User: A tyrosine on one of the target's helices lies in the middle of this site, with several binder side chains gathered around its ring. The target is a nuclease-related domain-containing protein from Solibacillus, possibly just one domain of it, and the partner is a 67-residue minibinder.

Target: MYRTEKLVYLEALISRLKVDDEEFSSYQQAYYRSQAGLAGELKMQRTLADYHFPGPYKIFYNFECINEKGFSHQIDALIITTRFLLVVEVKQISGTLFYKPAFHEFARQTEEGVIENFKNPFDQAYRHQLYISYLLSKWGISLPVLYIVINANIRTKLDSSLNGYPIIHLSGLPNFLEKLYETNGESTVNLMDLERKLVSISRRLPYSKNVERDRLRNGVLCQNCDFHHVMYYHHGLWICPHCGVKSKEAIFLALHQYRLLIGDRITNRELRKFVGIDCKAVTSKLLKRLKFEQFGKGRGVYHLIPEDILERKNE

Starting binder: MSEEFREVMERIERKLEELEEKGDYDVDDVLELAEEMLRDAKRIKFSSPEERRVQYFYLRRVLKLLR

Predicted starting complex, target first:
Amino acid sequence: MYRTEKLVYLEALISRLKVDDEEFSSYQQAYYRSQAGLAGELKMQRTLADYHFPGPYKIFYNFECINEKGFSHQIDALIITTRFLLVVEVKQISGTLFYKPAFHEFARQTEEGVIENFKNPFDQAYRHQLYISYLLSKWGISLPVLYIVINANIRTKLDSSLNGYPIIHLSGLPNFLEKLYETNGESTVNLMDLERKLVSISRRLPYSKNVERDRLRNGVLCQNCDFHHVMYYHHGLWICPHCGVKSKEAIFLALHQYRLLIGDRITNRELRKFVGIDCKAVTSKLLKRLKFEQFGKGRGVYHLIPEDILERKNE
Amino acid sequence: MSEEFREVMERIERKLEELEEKGDYDVDDVLELAEEMLRDAKRIKFSSPEERRVQYFYLRRVLKLLR
Repeated sequence: MYRTEKLVYLEALISRLKVDDEEFSSYQQAYYRSQAGLAGELKMQRTLADYHFPGPYKIFYNFECINEKGFSHQIDALIITTRFLLVVEVKQISGTLFYKPAFHEFARQTEEGVIENFKNPFDQAYRHQLYISYLLSKWGISLPVLYIVINANIRTKLDSSLNGYPIIHLSGLPNFLEKLYETNGESTVNLMDLERKLVSISRRLPYSKNVERDRLRNGVLCQNCDFHHVMYYHHGLWICPHCGVKSKEAIFLALHQYRLLIGDRITNRELRKFVGIDCKAVTSKLLKRLKFEQFGKGRGVYHLIPEDILERKNE
Repeated sequence: MSEEFREVMERIERKLEELEEKGDYDVDDVLELAEEMLRDAKRIKFSSPEERRVQYFYLRRVLKLLR
């Protein structure tokens, strides 16, 4: 049940973005692509969990860091052994994949003949390989750094234009690992030391977009209706007028979405507008029950929506 | 709602019901259906915000099968 920060953000965004927004369609595509990416990553994790490594190893999934120039690296997997370090880039792309090397163009053709270009995964993985190689050199570690692109959709055809490039189907990853063990000799690397150094530079990379508040709809949205309908508040319960579901907890998900899309600070006035309650006394009671940390004074009073708000929905 | 929109959504609903009845569906089958829906949105022009909401509602239902 792993969910990336990107997927969680995009789900919140498309639930609240007005459907006539000019970017609605592109965010739907981003949401789909994020889901497909996660599905591919989970297939890779299951494949690696079934693989018997012949020696000591460590795997970092979704490794994130920021280089000295402030640019991020998001690496789907780092596989570390005493013989090599492997950077893995995972794709979940359907159709026929092909490559035009003169232009560094990576593309997919559908069964209908439509061609869609993608960021070149070889260039992406190579950028990561170069940075990891630099880090190992800086740390005085002698270990080959390699990369591979993996396509997790088994129905995908890899065109012959990809011959000789470092891309395979996911099912070939165990055999590829066996070849890496055969072709790379033991090093003197201390895996625990290398692991600690990689952990020391790892960073959680938050995901957000600059989406203006007025493009987002207000309301406590009914999860049972996939956020299609706005709930109303009645006697301590949120009620969906479409499906009839009643919930004390629906406001927690709404405030989680507020935190993701708008900000972690909320005033009583902002809460009234967001949840559609006109009465300050009602929202004051809600804020008291939520027990958020309160800051400021007078007209500057605000409440801090906690990062773990969904873990607090026991009331 | 346009006749073309209704035809597209009836096809999607049929395929979604088939996946739901199977219960033992492949992740790639779900992803293919979702991608088909996104291609349909590009190929045909949904004429109203309500048509876009209905299509979005079904896209969410399809992707929930990945949970």

How do they meet?

Model: All the structures and binding effects here come from computation rather than measurement. That tyrosine is the target's Tyr32, and the binder's second helix lies across it. The third helix runs past the target's Ile14, Tyr31 and Asp226. Each candidate is built on and compared with the baseline, the best design so far.

User: Suppose I introduce R53I. What happens to binding?

Model: Predicted binding stays put, so the baseline is unchanged. The binder's Arg53, in the third helix, rests against the target's Val19 and His228, and isoleucine touches the same pair. This suggests that the position needs no positive charge.

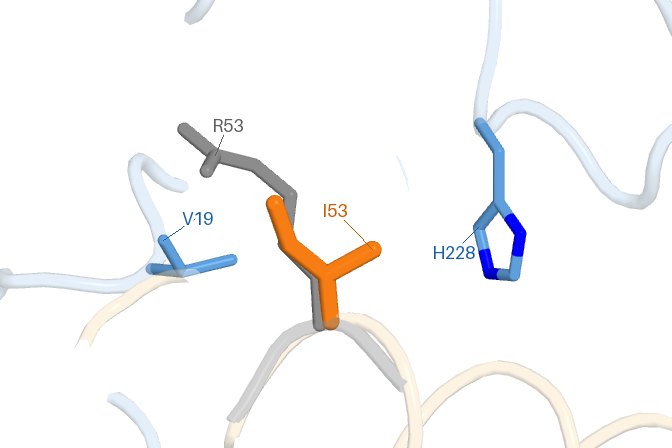
R53I beside the target's Val19 and His228, with the old side chain gray, the new one orange and target residues blue. Only one of the repeated predictions is pictured each time, with dashes for its possible hydrogen bonds; a bond that most other predictions lack is treated as absent in the text.

User: Briefly: E35K+R53W+L59I+L66E and binding?

Model: The combination is predicted to impair it and is dropped. The binder's Glu35, in the second helix, forms a salt bridge with the target's Arg108, whereas lysine puts like charges together. Binder positions 59 and 66 lose their packing against the target's Gln28 and Gln35. The new Trp53 adds contact with the target's Phe24 and a hydrogen bond to His228, apparently too little to compensate, though no replacement is tested alone.

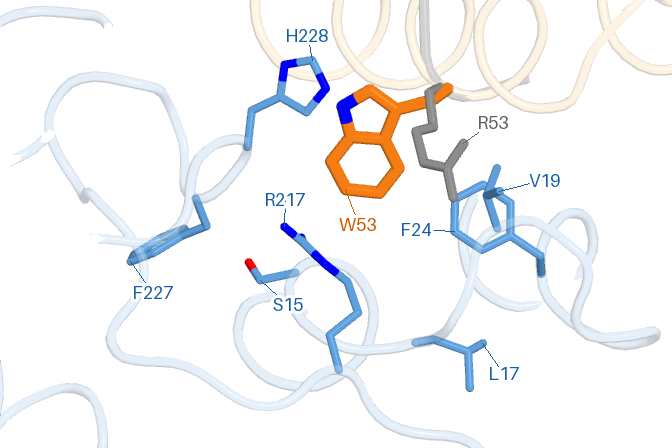
R53W among the target's Val19, Phe24 and His228.

User: Does V27A+L63S strengthen the binder's hold on the target?

Model: No, predicted binding gets far weaker, and the baseline stands. Binder position 27 only grazes the target as either valine or alanine. The binder's Leu63, however, lies against the target's Tyr31, which small, polar serine hardly reaches. Losing that nonpolar cover is a plausible cause, although shrinking the valine could contribute.

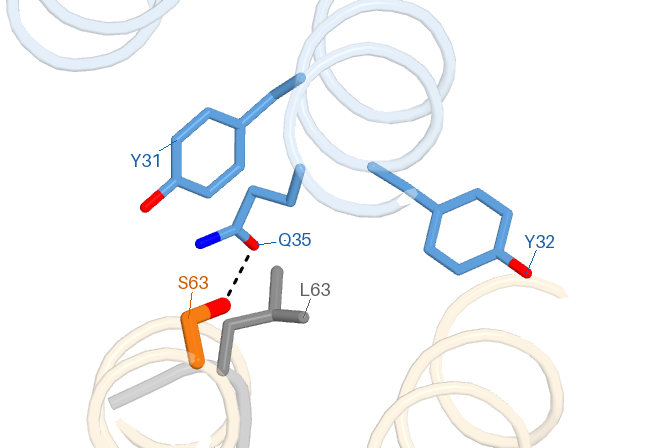
L63S near the target's Tyr31, Tyr32 and Gln35.

User: Does E35L+L38K reduce binding?

Model: Yes, the predicted reduction is large, and neither is kept. In the baseline, the binder's Glu35 and Leu38 both touch the target's Tyr32, and the glutamate also bonds to its Ser94 and Arg108. The candidate cannot be placed reliably, so its contacts are unknown. Removing a paired charge while putting another where leucine packs may be the trouble.

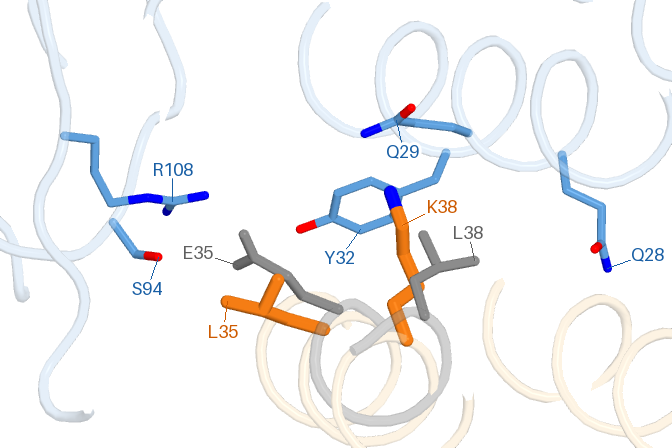
L38K and E35L with the target's Gln28, Gln29, Tyr32, Ser94 and Arg108.

User: Could L31F+A34G+R39E+R60Y cost the binder some of its grip?

Model: Yes, the modelled grip loosens greatly, so the set is discarded. The binder's Gly34 largely loses alanine's contact with the target's Tyr32, and glycine tends to destabilize helices. Its Phe31 reaches the target's Gln35 and Ala39 but leaves Gln92. The binder's Tyr60 trades arginine's salt bridge with the target's Glu11 for a hydrogen bond, while binder position 39 stays marginal. The blame cannot be divided among them.

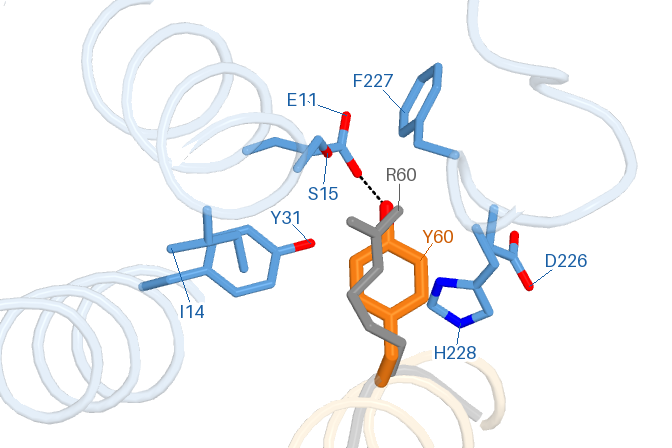
R60Y near the target's Glu11, Ile14, Asp226 and His228.

User: Say I introduce Q55H+Y56H. What happens to binding?

Model: Predicted binding increases, and this becomes the baseline. In the third helix, the binder's His56 keeps the tyrosine's hydrogen bond to the backbone of the target's Ile14 and its packing with Ile14 and Phe24. It also takes over bonding to the target's Gln28 from binder position 55, which now scarcely touches it. Histidine's two ring nitrogens may suit this double duty, but the credit belongs to the pair.

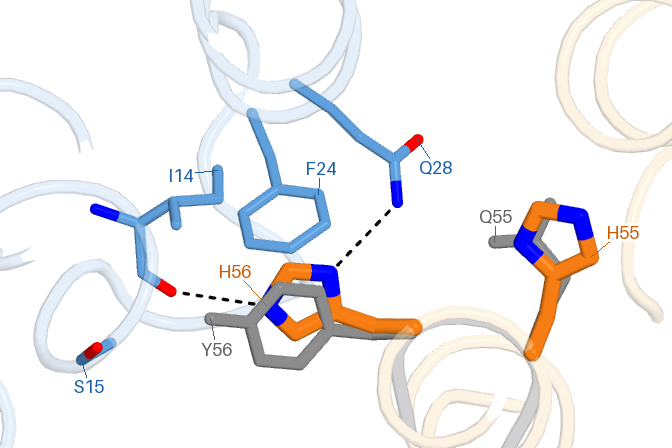
Y56H and Q55H with the target's Ile14, Phe24 and Gln28.

User: Briefly: R60M and binding?

Model: It improves predicted binding and is carried forward. The binder's Arg60 makes a salt bridge with the target's Glu11 and hydrogen bonds to Ser15 and the Asp226 backbone. Methionine gives these up and settles against the target's Ile14 and Tyr31. A flexible, nonpolar chain on that patch seems worth more than polar bonds that compete with water.

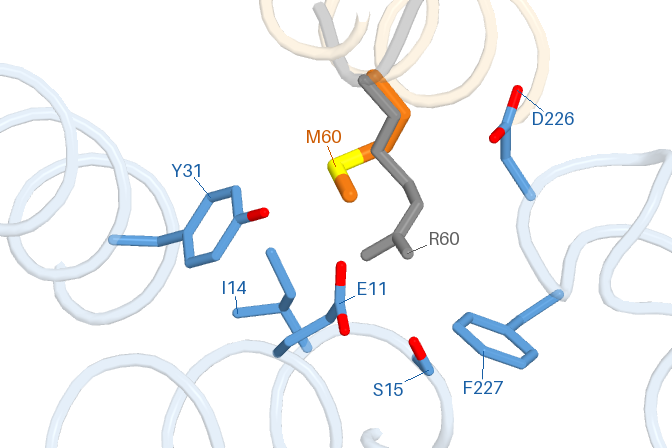
R60M among the target's Glu11, Ile14, Ser15, Tyr31 and Asp226.

User: Does Y25P+E32A+P49K+L59F strengthen the binder's hold?

Model: Yes, it strengthens predicted binding, and all four join the baseline. The binder's Phe59 keeps leucine's contact with the target's Gln28 and extends to Tyr32. Lys49, in the binder's third helix, gains a salt bridge with the target's Asp20, where proline only brushed Val19. The binder's Ala32 gives up a salt bridge with the target's Arg155, and its loop position 25 has no lasting contact either way. The added ring and new charge pair are plausible contributors, though neither is isolated.

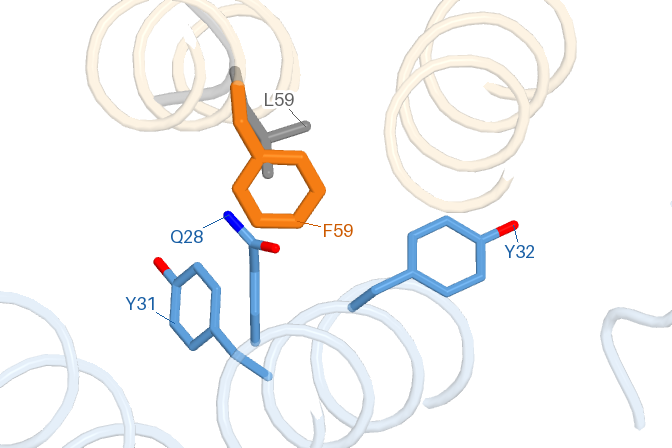
L59F beside the target's Gln28, Tyr31 and Tyr32.

User: Does R52L+K64R reduce binding?

Model: No, predicted binding holds, and the baseline stays. The binder's Leu52 touches the target's Val19 as arginine does, and adds Asp20. Its Arg64 preserves lysine's salt bridge with the target's Asp226 and adds a hydrogen bond to the Asn224 backbone. The extra contacts bring no evident gain.

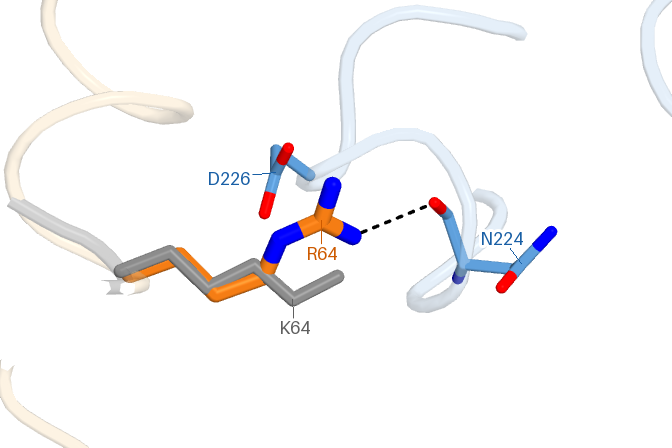
K64R with the target's Asn224 and Asp226.

User: Could L63M cost the binder some grip?

Model: No, the modelled grip stays as before, and leucine remains. Both side chains lie against the target's Tyr31 and Gln35, with methionine also reaching Tyr32. Either sizeable nonpolar residue appears to cover this surface adequately.

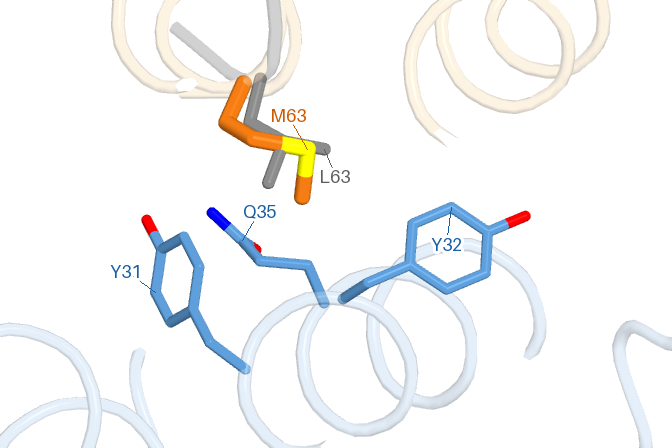
L63M against the target's Tyr31, Tyr32 and Gln35.

User: If I introduce A34S+L38Y+K49E+K64E, what happens to binding?

Model: Predicted binding decreases sharply, so none is adopted. Turning the binder's Lys49 and Lys64 into glutamates removes the salt bridges with the target's Asp20 and Asp226. The binder's Ser34 and Tyr38 still touch the target's Tyr32, but Tyr38 loses leucine's contact with Gln28. The charge reversals are a likely cause, although the bulkier ring could also disturb the fit.

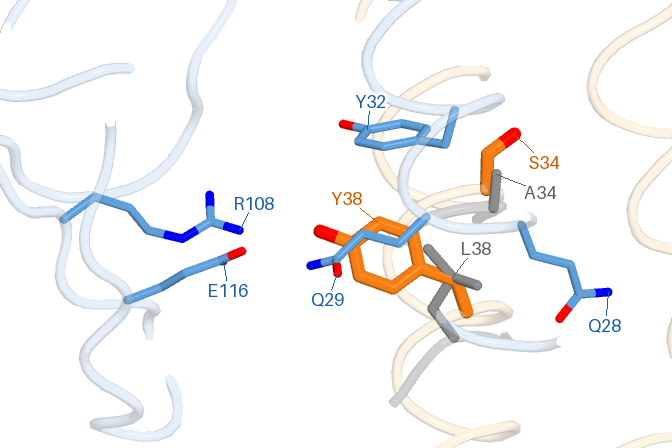
L38Y and A34S near the target's Gln28, Gln29 and Tyr32.

User: Briefly: R6I and binding?

Model: No effect is predicted, and the baseline keeps arginine. Position 6 is in the binder's first helix, where neither side chain makes lasting contact with the target.

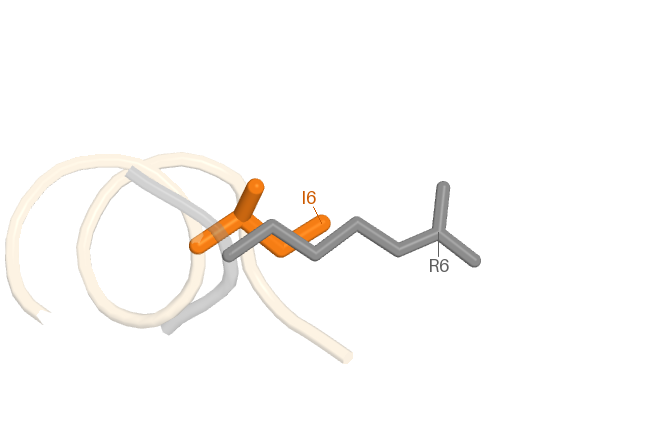
R6I, with no target residue close enough to be drawn.

User: Does F57Y+K64R strengthen the binder's hold?

Model: No, predicted binding stays roughly where it is, and the pair is left out. The binder's Tyr57 leans on the target's His228 just as phenylalanine does. Its Arg64 again keeps the salt bridge with the target's Asp226 and bonds to the Asn224 backbone, suggesting that either positive residue serves.

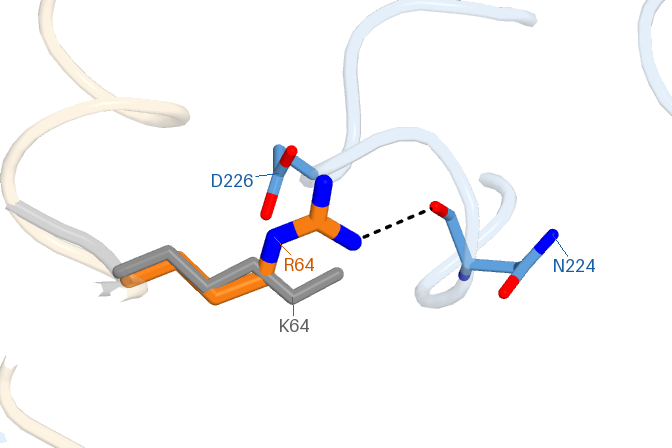
K64R next to the target's Asn224 and Asp226.

User: Does F57W reduce binding?

Model: No, binding holds in the prediction, and phenylalanine stays. Tryptophan keeps the contact with the target's His228, adds His229 and His242, and hydrogen bonds to Asp226 and the Cys225 backbone. Elsewhere, the binder's Asp28 loses touch with the target's Ile154. The contacts do not explain why so much more engagement yields no gain.

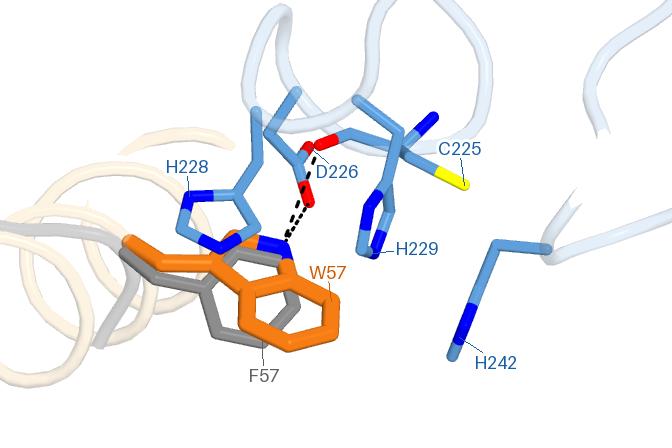
F57W among the target's Cys225, Asp226, His228, His229 and His242.

User: Could R52L+L63M cost the binder some grip?

Model: No, the predicted grip is about the same, and so the baseline remains. The binder's Leu52 and Met63 retain the old contacts and add the target's Asp20 and Tyr32, respectively. Each also appears in an earlier neutral candidate, and combining them reveals no hidden benefit.

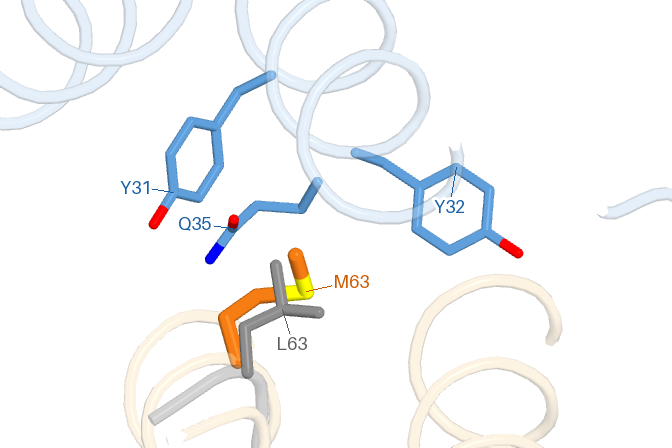
L63M beside the target's Tyr31, Tyr32 and Gln35.

User: Suppose I introduce R52Y+M60Q+L63Q+L66T. What happens to binding?

Model: Predicted binding falls steeply, and the set is rejected. The binder's Gln60 leaves the target's Ile14 and Tyr31, which methionine covers. Its Gln63 still meets the target's Tyr31 and Gln35, but with a polar amide. The binder's Thr66 swaps packing for a hydrogen bond to that Gln35, while its Tyr52 still touches the target's Val19. Making three nonpolar positions polar probably explains the loss, though their shares are unknown.

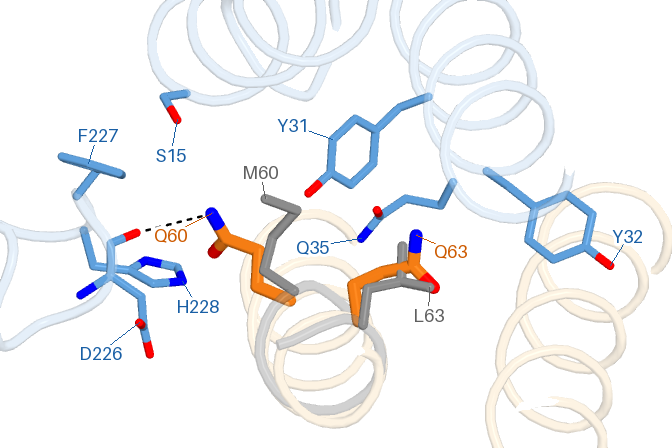
M60Q and L63Q near the target's Tyr31, Gln35 and Asp226.

User: Which design comes out best overall?

Model: The one carrying Y25P+E32A+P49K+Q55H+Y56H+L59F+R60M. It is predicted to bind far better than the start, with a confidently modelled interface.

Final binder: MSEEFREVMERIERKLEELEEKGDPDVDDVLALAEEMLRDAKRIKFSSKEERRVHHFYFMRVLKLLR

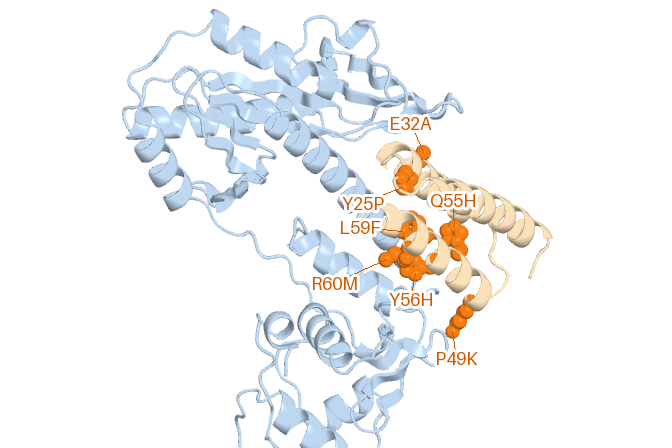
The whole final complex, with the target pale blue, the binder pale orange and side chains that differ from the start as orange spheres.

User: So what does this target want from a binder?

Model: The predictions favor nonpolar cover around the target's Ile14, Tyr31 and Tyr32. The binder supplies it with Leu31, a small Ala34, Leu38, Phe59, Met60 and leucine or methionine at 63, while its Leu66 lies against the target's Gln35. Of these, only Met60 is shown to help on its own. Histidine at binder position 56 links the target's Gln28 and Ile14 backbone.

Around that center, they favor complementary charges. The binder's acidic Asp28, Asp29 and Glu35 meet the target's Lys43, Arg155 and Arg108, and its basic residues at 49 and 64 meet the target's Asp20 and Asp226. Binder positions 6, 52, 53 and 57 tolerate the substitutions seen in neutral candidates, without gain.

The predictions argue against reversing the charges at binder positions 35, 49 and 64, placing glycine at 34 or lysine at 38, and putting serine or glutamine into the nonpolar patch formed by 60 and 63. These warnings are inferences, since each comes from replacements made together.